# Lecture Notes: Designing an Antibody Against a CS Domain-Containing Protein

The target is a CS domain-containing protein from *Cladocopium goreaui*; the sequence shown may be one domain of it.

Target sequence: MRTEVFVPITDDVQAKDVTVDIRRSHLSVRVKDQLPLEGQLWKDIRADESGWLIDKEANQRCIIVTLIKRDAGRL

Starting antibody, heavy and light variable domains: VH: QVQLQQSGAELMKPGASVKISCKATGYTFRSFYMEWVKQRPGHGLEWIGEIIPRSGRTNYNEKFKGKATFTADTSSNTAYMQLSSLTSEDSAVYYCARNSQGGVGGFDYWGQGTSVTVSS VL: DIKMTQSPSSMYASLGERVTITCKASQDIYNFLSWFQQKPGKSPKTLIYRSKNLADGVPSRFSGSGSGQDYSLTISSLEYEDMGIYYCLQSINKPYTFGSGTKLEIK

Predicted starting complex, target first:
Amino acid sequence: MRTEVFVPITDDVQAKDVTVDIRRSHLSVRVKDQLPLEGQLWKDIRADESGWLIDKEANQRCIIVTLIKRDAGRL
Amino acid sequence: QVQLQQSGAELMKPGASVKISCKATGYTFRSFYMEWVKQRPGHGLEWIGEIIPRSGRTNYNEKFKGKATFTADTSSNTAYMQLSSLTSEDSAVYYCARNSQGGVGGFDYWGQGTSVTVSS
Amino acid sequence: DIKMTQSPSSMYASLGERVTITCKASQDIYNFLSWFQQKPGKSPKTLIYRSKNLADGVPSRFSGSGSGQDYSLTISSLEYEDMGIYYCLQSINKPYTFGSGTKLEIK
């Protein structure tokens, strides 16, 4: 199953300013020299199928991180 | 396994329109940029533009505005590019490619290409 | 638009030789540079992303280096299957732009 995480950003933030580190049980989002989101995930995710992009959600620019949950018994 | 499967070769008359499809499997189609690239002999590779399938938002290379139109169907995991008012300059191989890391990760997977030939 | 100047446009090299291909950007691209290999009749294949990272399944004889405006692709020991055309791509600013290609032939 898929979960989306939204990190609001100002209009001056570009993709080059963003670092998203998606790991099996950890996520961090860095914007320039700030770390607005960082933490351990309660569910393991498939990092290789997860990703991020910048788009508008409800007329607000966001970093949108898509996390794909690992199923029990799937490799 | 990520795979981008494009529609088959097209032989077209000048002035017609053609629609090329790119079906994605093995990843979450809506959550990655889809890029379109033109290749002609002697002209290398040219970026046509991109679509964000999640929202349908597009960015076009100025050179191709009015020529190319992108759409995406998230229910079928398929991106489309329509080329209008075809001329001999549009004869080329066209690729779709996935872009990662917020659109700055480069094109990590490519479709097999679709040859478009515009004859007189 | 960012211009990518790729050199050489073509080259001949022997098996086992060290080969270096370069791309120069008209402005800083902050390592948002990819390298692709295209064999005759095939689609491009991604070799390197973010200037230095080897894509999955790509042999370790390929490496990327550079920063700022100047980037290189190196094949440490040329093999028969490395023949083809190599392209760089900057993906930091739209429109995204490719280098003009380097045709690598084995003599």
């Amino acid at each position: 199953m898929r979960t989306e995480v939204f990190v609001p950003i100002t209009d001056d933030v570009q993709a080059k300013d963003v670092t998203v580190d998606i790991r099996r049980s950890h996520l961090s989002v860095r914007v320039k020299d700030q770390l607005p989101l960082e933490g351990q995930l309660w569910k393991d995710i498939r990092a290789d199928e997860s990703g991020w992009l910048i788009d508008k959600e409800a007329n607000q620019r966001c970093i949108i991180v898509t996390l794909i949950k690992r199923d029990a018994g799937r490799l | 396994q990520v795979q981008l499967q494009q529609s088959g070769a097209e032989l077209m008359k000048p002035g017609a329109s053609v629609k090329i499809s790119c079906k994605a499997t093995g990843y979450t189609f809506r959550s990655f940029y889809m890029e379109w690239v033109k290749q002609r002999p002697g002209h290398g590779l040219e970026w046509i533009g991109e679509i964000i399938p999640r929202s349908g938002r597009t960015n076009y290379n100025e050179k191709f505005k009015g020529k190319a139109t992108f759409t995406a169907d998230t229910s079928s995991n398929t991106a489309y590019m329509q080329l209008s008012s075809l001329t001999s300059e549009d004869s080329a191989v066209y690729y779709c490619a996935r872009n990662s890391q917020g659109g700055v990760g480069g094109f990590d997977y490519w479709g097999q290409g679709t040859s478009v030939t515009v004859s007189s | 638009d960012i211009k990518m100047t790729q050199s050489p446009s073509s080259m001949y090299a022997s098996l086992g030789e060290r080969v270096t291909i370069t791309c120069k950007a008209s402005q800083d691209i902050y390592n948002f540079l990819s390298w692709f290999q295209q064999k005759p009749g095939k689609s491009p294949k991604t070799l390197i992303y973010r200037s230095k990272n080897l894509a999955d399944g790509v042999p370790s004889r390929f490496s990327g280096s550079g920063s700022g405006q100047d980037y290189s692709l190196t094949i440490s020991s040329l093999e028969y299957e490395d023949m083809g055309i190599y392209y760089c791509l900057q993906s930091i600013n739209k429109p995204y732009t490719f280098g003009s290609g380097t045709k690598l032939e084995i003599k």

Every structure below, and every rise, fall or absence of change in binding, is a computed estimate rather than a measurement. Residues are numbered sequentially along each chain as shown.

## 1. Heavy-chain R57S and S100K

The first mutant combined two heavy-chain changes, R57S in CDR-H2 and S100K in CDR-H3. Its predicted affinity class was improved, and both changes were carried into the working design.

Heavy-chain Arg57 had formed a salt bridge with target Asp55 and packed against target Lys56. Ser57 kept only a marginal contact with Asp55. Heavy-chain Ser100 had made no steady contact, whereas Lys100 hydrogen-bonded through its side chain to the backbone of target Ser50, and its own backbone paired with that of target Trp52. Heavy-chain Arg54 also picked up a salt bridge with Asp55. A plausible reading is that the new contacts outweighed the lost one, but the pair was tested together, so neither change can claim the credit.

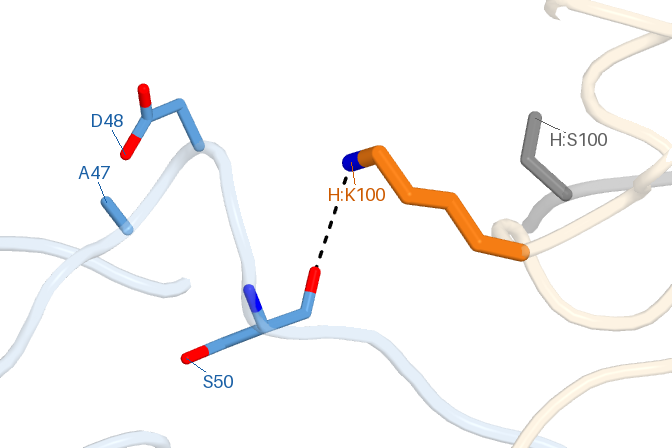
Close-up of heavy-chain S100K, with the old side chain in gray, the new one in orange and target residues Ala47, Asp48 and Ser50 in blue. These views use one predicted model apiece and draw its polar contacts as dashes; the text follows the consensus of the predictions, so the two can differ.

## 2. Heavy-chain T28F

The next mutant carried a single change, T28F, in heavy-chain CDR-H1. Carrying it, the binder was predicted to be improved in binding relative to the working design, and Phe28 was kept.

Thr28 had only grazed target Arg2 and Ile68. Phe28 packed against both and reached target Met1 as well. One contact was lost nearby: heavy-chain Ser31 gave up its hydrogen bond to target Thr66. The likely reason for the gain is size and hydrophobicity, since a large aromatic ring can cover Met1 and Ile68 in a way that a small, polar threonine cannot.

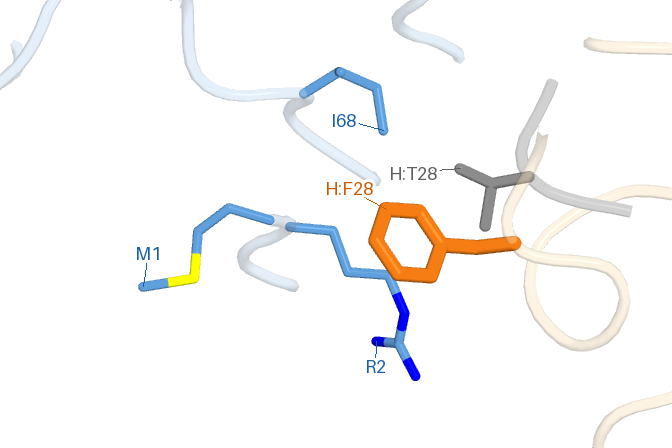
Close-up of heavy-chain T28F, with target residues Met1, Arg2 and Ile68.

## 3. Heavy-chain F28Q and K100F

This mutant paired F28Q in CDR-H1 with K100F in CDR-H3, both in the heavy chain. The double variant showed poorer predicted binding, so the working design kept Phe28 and Lys100.

Gln28 still packed against target Arg2 and Ile68, and it added a hydrogen bond to Arg2, but it lost Met1. At position 100, the lysine of the working design had hydrogen-bonded to the backbone of target Asp48 and paired backbone to backbone with target Trp52. Phe100 lost both bonds and made only slight contact with target Ser50 and Gly51. Heavy-chain Phe32 also stopped packing on target Thr66. Phenylalanine has no polar side-chain group to replace lysine's hydrogen bond, which probably contributed, though the share owed to each change is unknown.

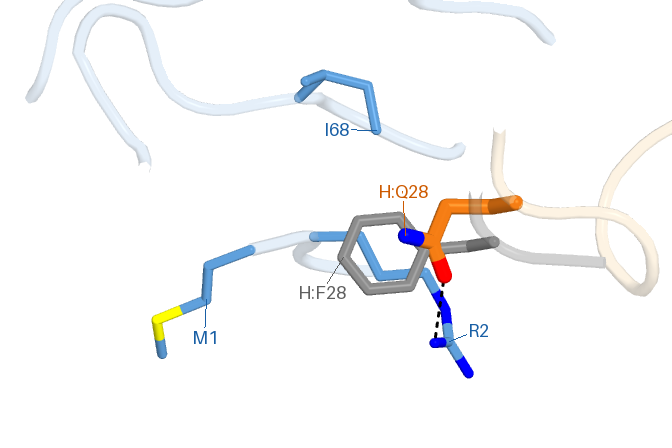
Close-up of heavy-chain F28Q, with target residues Met1, Arg2 and Ile68.

## 4. Heavy-chain K100A and Q101P

Here two neighbors in heavy-chain CDR-H3 were altered, K100A and Q101P. With both made, the binder was expected to bind the target worse, and neither was kept.

Ala100 had no steady contact with the target, so both of Lys100's hydrogen bonds disappeared. Pro101 packed on target Gly51, where Gln101 had only brushed Trp52. Elsewhere the picture was mixed: heavy-chain Ser31 regained its bond to Thr66 and Arg54 gained a salt bridge with Glu4, while Phe28 moved its packing from Met1 to Thr66. The lost lysine bonds are a reasonable suspect, since alanine's short, nonpolar side chain cannot replace them, but the proline's effect was not separated out.

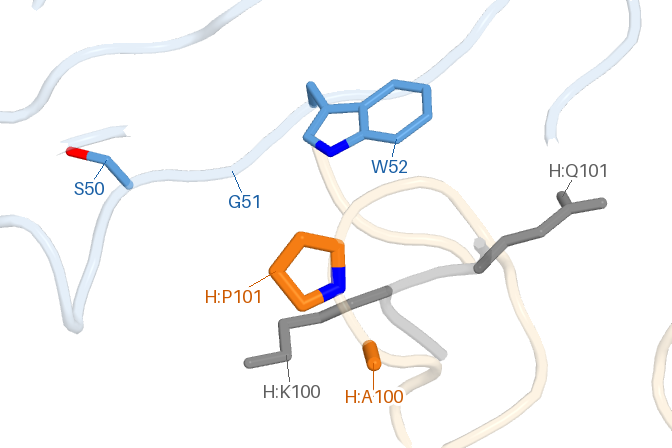
Close-up of heavy-chain K100A and Q101P, with the old binder laid onto the new pose and target residues Ser50, Gly51 and Trp52 drawn.

## 5. Heavy-chain G103K and V104T

Two more CDR-H3 changes were made together in the heavy chain, G103K and V104T. The model suggested that the pair hindered recognition of the target, and the working design stayed as it was.

Neither Gly103 nor Val104 had touched the target steadily, and Thr104 did not either. Lys103, however, came close to target Arg23, placing two positive charges near each other. The backbone pairing between heavy-chain Lys100 and target Trp52 was lost, as was the packing of heavy-chain Phe32 on Thr66. Charge repulsion at Arg23 may explain part of the decline.

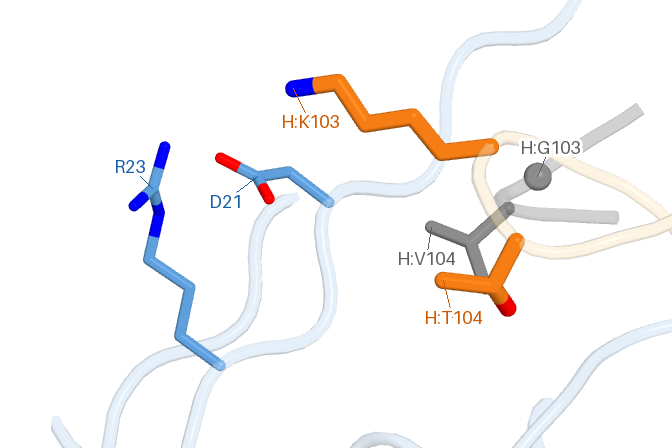
Close-up of heavy-chain G103K and V104T, with the old binder laid onto the new pose and target residues Asp21 and Arg23 drawn.

## 6. Heavy-chain Y33F

This mutant had one change, Y33F, in heavy-chain CDR-H1. Its predicted affinity class was compromised, and Tyr33 was retained.

The change removes a single hydroxyl group, which makes it an instructive test. Tyr33 had packed on target Leu53 and hydrogen-bonded to the backbone of target Ile54. Phe33 kept the packing and lost the bond. Heavy-chain Arg54 also shifted, trading its salt bridge with Asp55 and its bond to the Lys56 backbone for a salt bridge with Glu4. The missing hydroxyl is the simplest explanation: the ring alone did not appear to be enough.

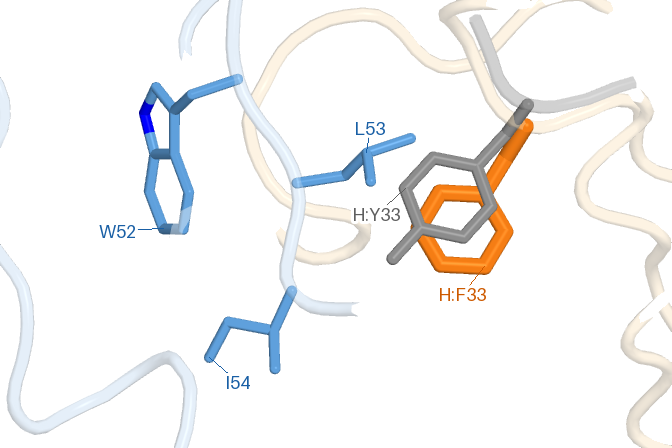
Close-up of heavy-chain Y33F, with target residues Trp52, Leu53 and Ile54.

## 7. Heavy-chain F28T and R54G

The next mutant joined F28T in CDR-H1 to R54G in CDR-H2, both in the heavy chain. Carrying them, the binder was predicted to be severely impaired relative to the working design, and both were dropped.

In the working design, Phe28 packed on target Met1, Arg2 and Ile68. Arg54 did even more: it formed salt bridges with target Asp55 and Glu57, hydrogen-bonded to the Lys56 backbone and packed on Ile64. The model gave no trustworthy arrangement for the mutant, so its new contacts cannot be read. Glycine has no side chain with which to replace arginine's charge, which probably mattered, but the loss of Phe28 came at the same time.

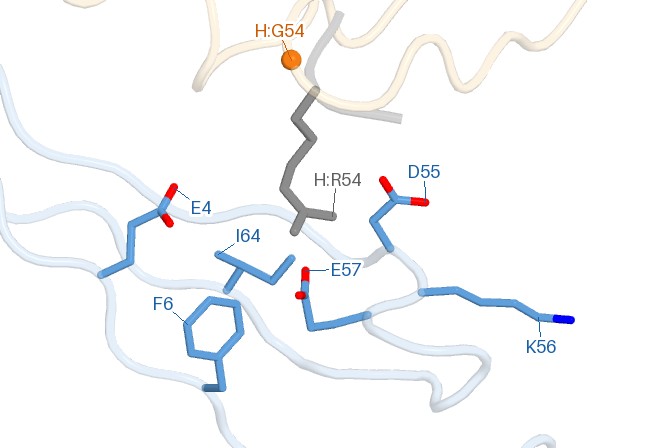
Close-up of heavy-chain R54G, with target residues Glu4, Phe6, Asp55, Lys56, Glu57 and Ile64.

## 8. Heavy-chain R54T and G102N

This mutant combined R54T in CDR-H2 with G102N in CDR-H3 of the heavy chain. The variant showed much poorer predicted binding, and the working design kept Arg54 and Gly102.

Arg54 held the same salt bridges, hydrogen bond and packing as before, while Gly102 only skimmed target Trp52. Once again the predicted complex was too uncertain to interpret residue by residue. Threonine is polar but uncharged, so it could not have restored the salt bridges to Asp55 and Glu57. That fits the large drop, although Asn102 may have added to it.

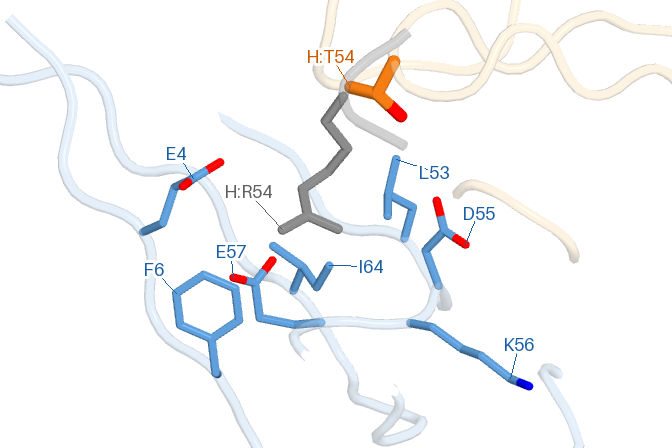
Close-up of heavy-chain R54T, with target residues Glu4, Phe6, Leu53, Asp55, Lys56, Glu57 and Ile64.

## 9. Heavy-chain I52K and R98N

Two heavy-chain changes were made here, I52K in CDR-H2 and R98N in CDR-H3. With both in place, the binder was predicted to bind the target worse, and neither was adopted.

Judged by contacts alone, this is a puzzle. Ile52 had packed on target Leu53 and Asp55. Lys52 kept that packing and added a salt bridge with Asp55 and a hydrogen bond to the Ile54 backbone. Position 98 had no steady target contact before or after. Heavy-chain Ser31 regained its bond to Thr66, while Phe28 lost its packing on Met1. The contacts do not account for the result, which is a useful warning that more bonds need not mean better predicted binding.

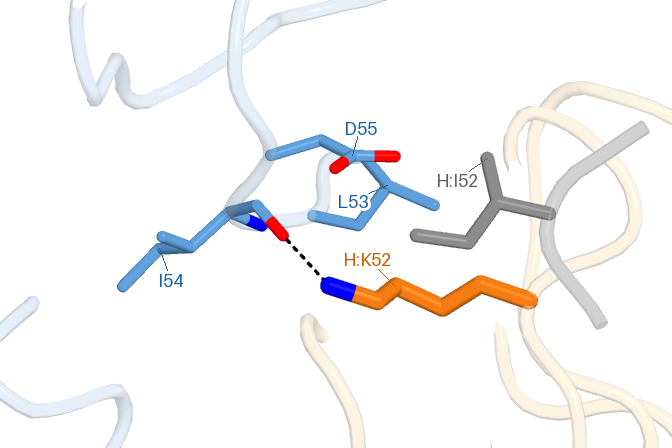
Close-up of heavy-chain I52K, with target residues Leu53, Ile54 and Asp55.

## 10. Heavy-chain R54G and K100E

This mutant placed R54G in CDR-H2 alongside K100E in CDR-H3, again in the heavy chain. The model suggested that the pair strongly hindered recognition of the target, and the working design was unchanged.

Arg54's salt bridges to Asp55 and Glu57 could not survive its replacement by glycine. Lys100, which had bonded to the Asp48 backbone, became a glutamate. No reliable pose emerged, so the new contacts remain unknown. Removing one positive charge and reversing another beside acidic target residues was probably unfavorable, but the two effects cannot be separated.

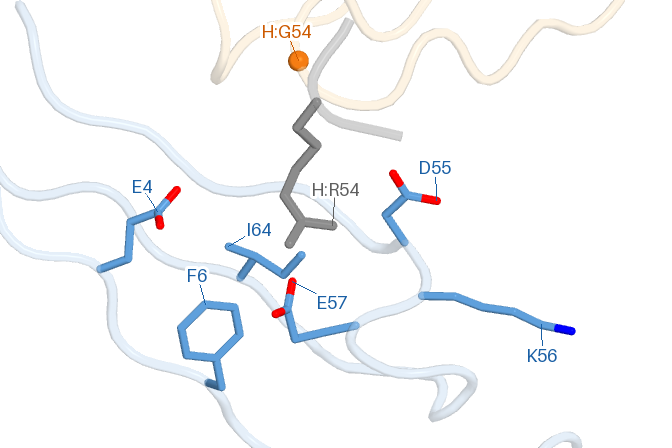
Close-up of heavy-chain R54G, with target residues Glu4, Phe6, Asp55, Lys56, Glu57 and Ile64.

## 11. Heavy-chain Q101N

A single change, Q101N, was made in heavy-chain CDR-H3. Its predicted affinity class was improved, and Asn101 joined the working design.

Gln101 had only brushed target Trp52, whereas Asn101 packed against it. Heavy-chain Phe32 lost its packing on Thr66 in the same model. The two side chains carry the same amide group and differ in length, so the shorter one probably fits better beside the tryptophan.

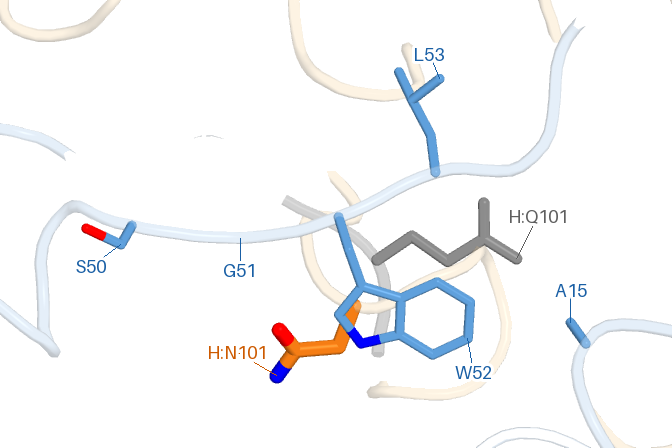
Close-up of heavy-chain Q101N, with target residues Ala15, Ser50, Gly51, Trp52 and Leu53.

## 12. Heavy-chain I52S

This mutant returned to CDR-H2 with one heavy-chain change, I52S. Carrying it, the binder was predicted to be greatly impaired relative to the working design, and Ile52 stayed.

Ile52 had packed on target Leu53 and Asp55. Ser52 gave up that packing for a hydrogen bond to Asp55. Heavy-chain Arg54 again exchanged its Asp55 salt bridge and Lys56 backbone bond for a salt bridge with Glu4. The loss of hydrophobic bulk against Leu53 is the likeliest cause, and one new polar bond did not make up for it.

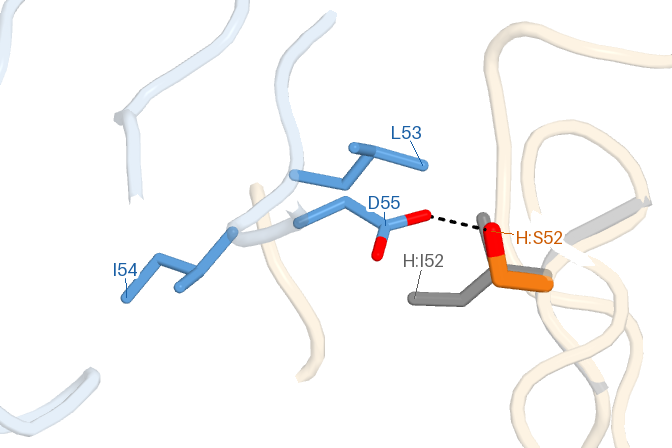
Close-up of heavy-chain I52S, with target residues Leu53, Ile54 and Asp55.

## 13. Heavy-chain G102A and light-chain Y30E

This mutant spanned both chains, with G102A in heavy-chain CDR-H3 and Y30E in light-chain CDR-L1. The variant showed better predicted binding, and both changes entered the working design.

Gly102 had paired backbone to backbone with target Trp52. Ala102 kept that pairing and also packed on the tryptophan. Its neighbor, heavy-chain Asn101, gained a hydrogen bond to the Trp52 backbone. Light-chain position 30 had no steady target contact as either tyrosine or glutamate. The added methyl group offers a plausible reason for the gain, but the light-chain change was never tested alone.

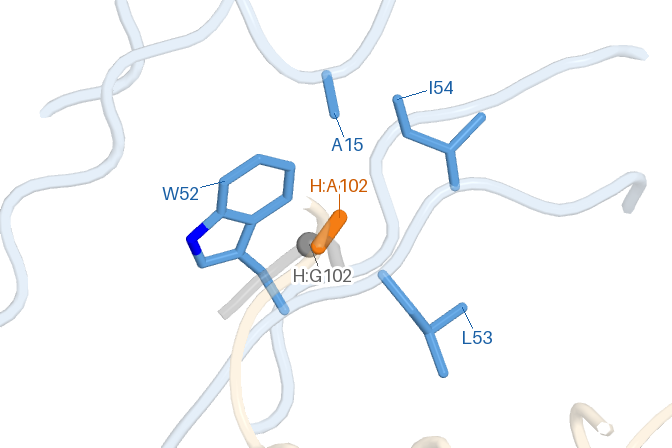
Close-up of heavy-chain G102A, with target residues Ala15, Trp52, Leu53 and Ile54.

## 14. Heavy-chain N101L

One change, N101L, was made in heavy-chain CDR-H3. With it, the binder was expected to bind the target worse, and Asn101 was kept.

Asn101 had packed on target Trp52 and hydrogen-bonded to both its side chain and its backbone. Leu101 barely reached the tryptophan. Leucine is similar in size to asparagine but cannot form side-chain hydrogen bonds, so the lost polarity probably explains the decline.

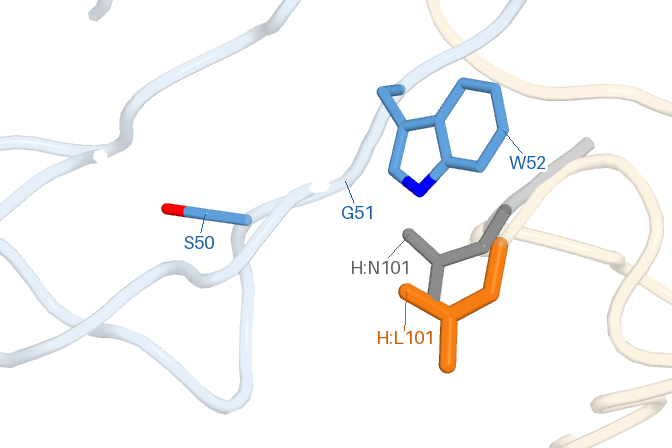
Close-up of heavy-chain N101L, with target residues Ser50, Gly51 and Trp52.

## 15. Heavy-chain Y33T and S57N

The last mutant combined Y33T in CDR-H1 with S57N in CDR-H2, both in the heavy chain. The model suggested that the pair hindered recognition of the target, and neither was kept.

Thr33 lost Tyr33's hydrogen bond to the Ile54 backbone and nearly all its packing on Leu53. Asn57 gained a hydrogen bond to target Asp55, which Ser57 had only grazed. Heavy-chain Arg54 moved from Asp55 to Glu4 once more, and Lys100 lost its backbone pairing with Trp52. Threonine's lack of an aromatic ring is a likely contributor.

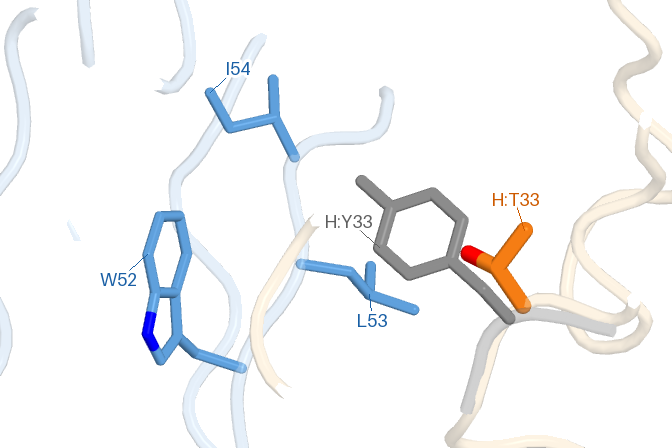
Close-up of heavy-chain Y33T, with target residues Trp52, Leu53 and Ile54.

## The final design

The best design was the mutant from section 13. It carried heavy-chain T28F, R57S, S100K, Q101N and G102A, plus light-chain Y30E, and was predicted to bind far better than the starting antibody.

Final antibody, heavy and light variable domains: VH: QVQLQQSGAELMKPGASVKISCKATGYFFRSFYMEWVKQRPGHGLEWIGEIIPRSGSTNYNEKFKGKATFTADTSSNTAYMQLSSLTSEDSAVYYCARNKNAGVGGFDYWGQGTSVTVSS VL: DIKMTQSPSSMYASLGERVTITCKASQDIENFLSWFQQKPGKSPKTLIYRSKNLADGVPSRFSGSGSGQDYSLTISSLEYEDMGIYYCLQSINKPYTFGSGTKLEIK

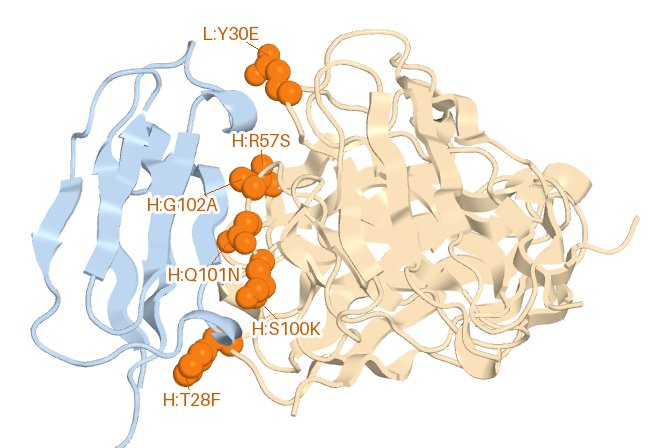
The whole final complex, with the target in pale blue, the binder in pale orange and the side chains that differ from the start as orange spheres.

## What this target wants from a binder

The predictions favor a heavy chain that does most of the work along the target's Trp52–Glu57 strand, with added support around Met1, Arg2 and Ile68.

At heavy-chain position 28, they favor a large hydrophobic ring. Phe28 beat threonine on its own, while glutamine and a return to threonine appeared only in weaker pairs. Position 33 calls for tyrosine, both ring and hydroxyl: phenylalanine alone was worse, and threonine was worse alongside another change. Position 52 favors isoleucine's hydrophobic bulk against Leu53. Serine was far worse, and lysine also fell short, though with a partner change.

Position 54 appears to need arginine, facing acidic Asp55 and Glu57. Glycine and threonine accompanied the largest losses, but always with a second change. Lysine looks favorable at position 100, where phenylalanine, alanine and glutamate all featured in weaker pairs.

Against Trp52, the predictions favor a short polar asparagine at position 101, ahead of glutamine or leucine; proline was tried only in a losing pair. Alanine at position 102 is a promising but unisolated choice. So is serine at position 57, where a salt bridge to Asp55 proved dispensable in combination with Lys100.

The things to avoid are losing the positive charge at position 54, trimming the hydrophobic surface at positions 28 and 52, and, more tentatively, placing a positive charge near target Arg23. Contact counts alone are a poor guide: the lysine at position 52 gained bonds, yet its mutant was still predicted to bind worse.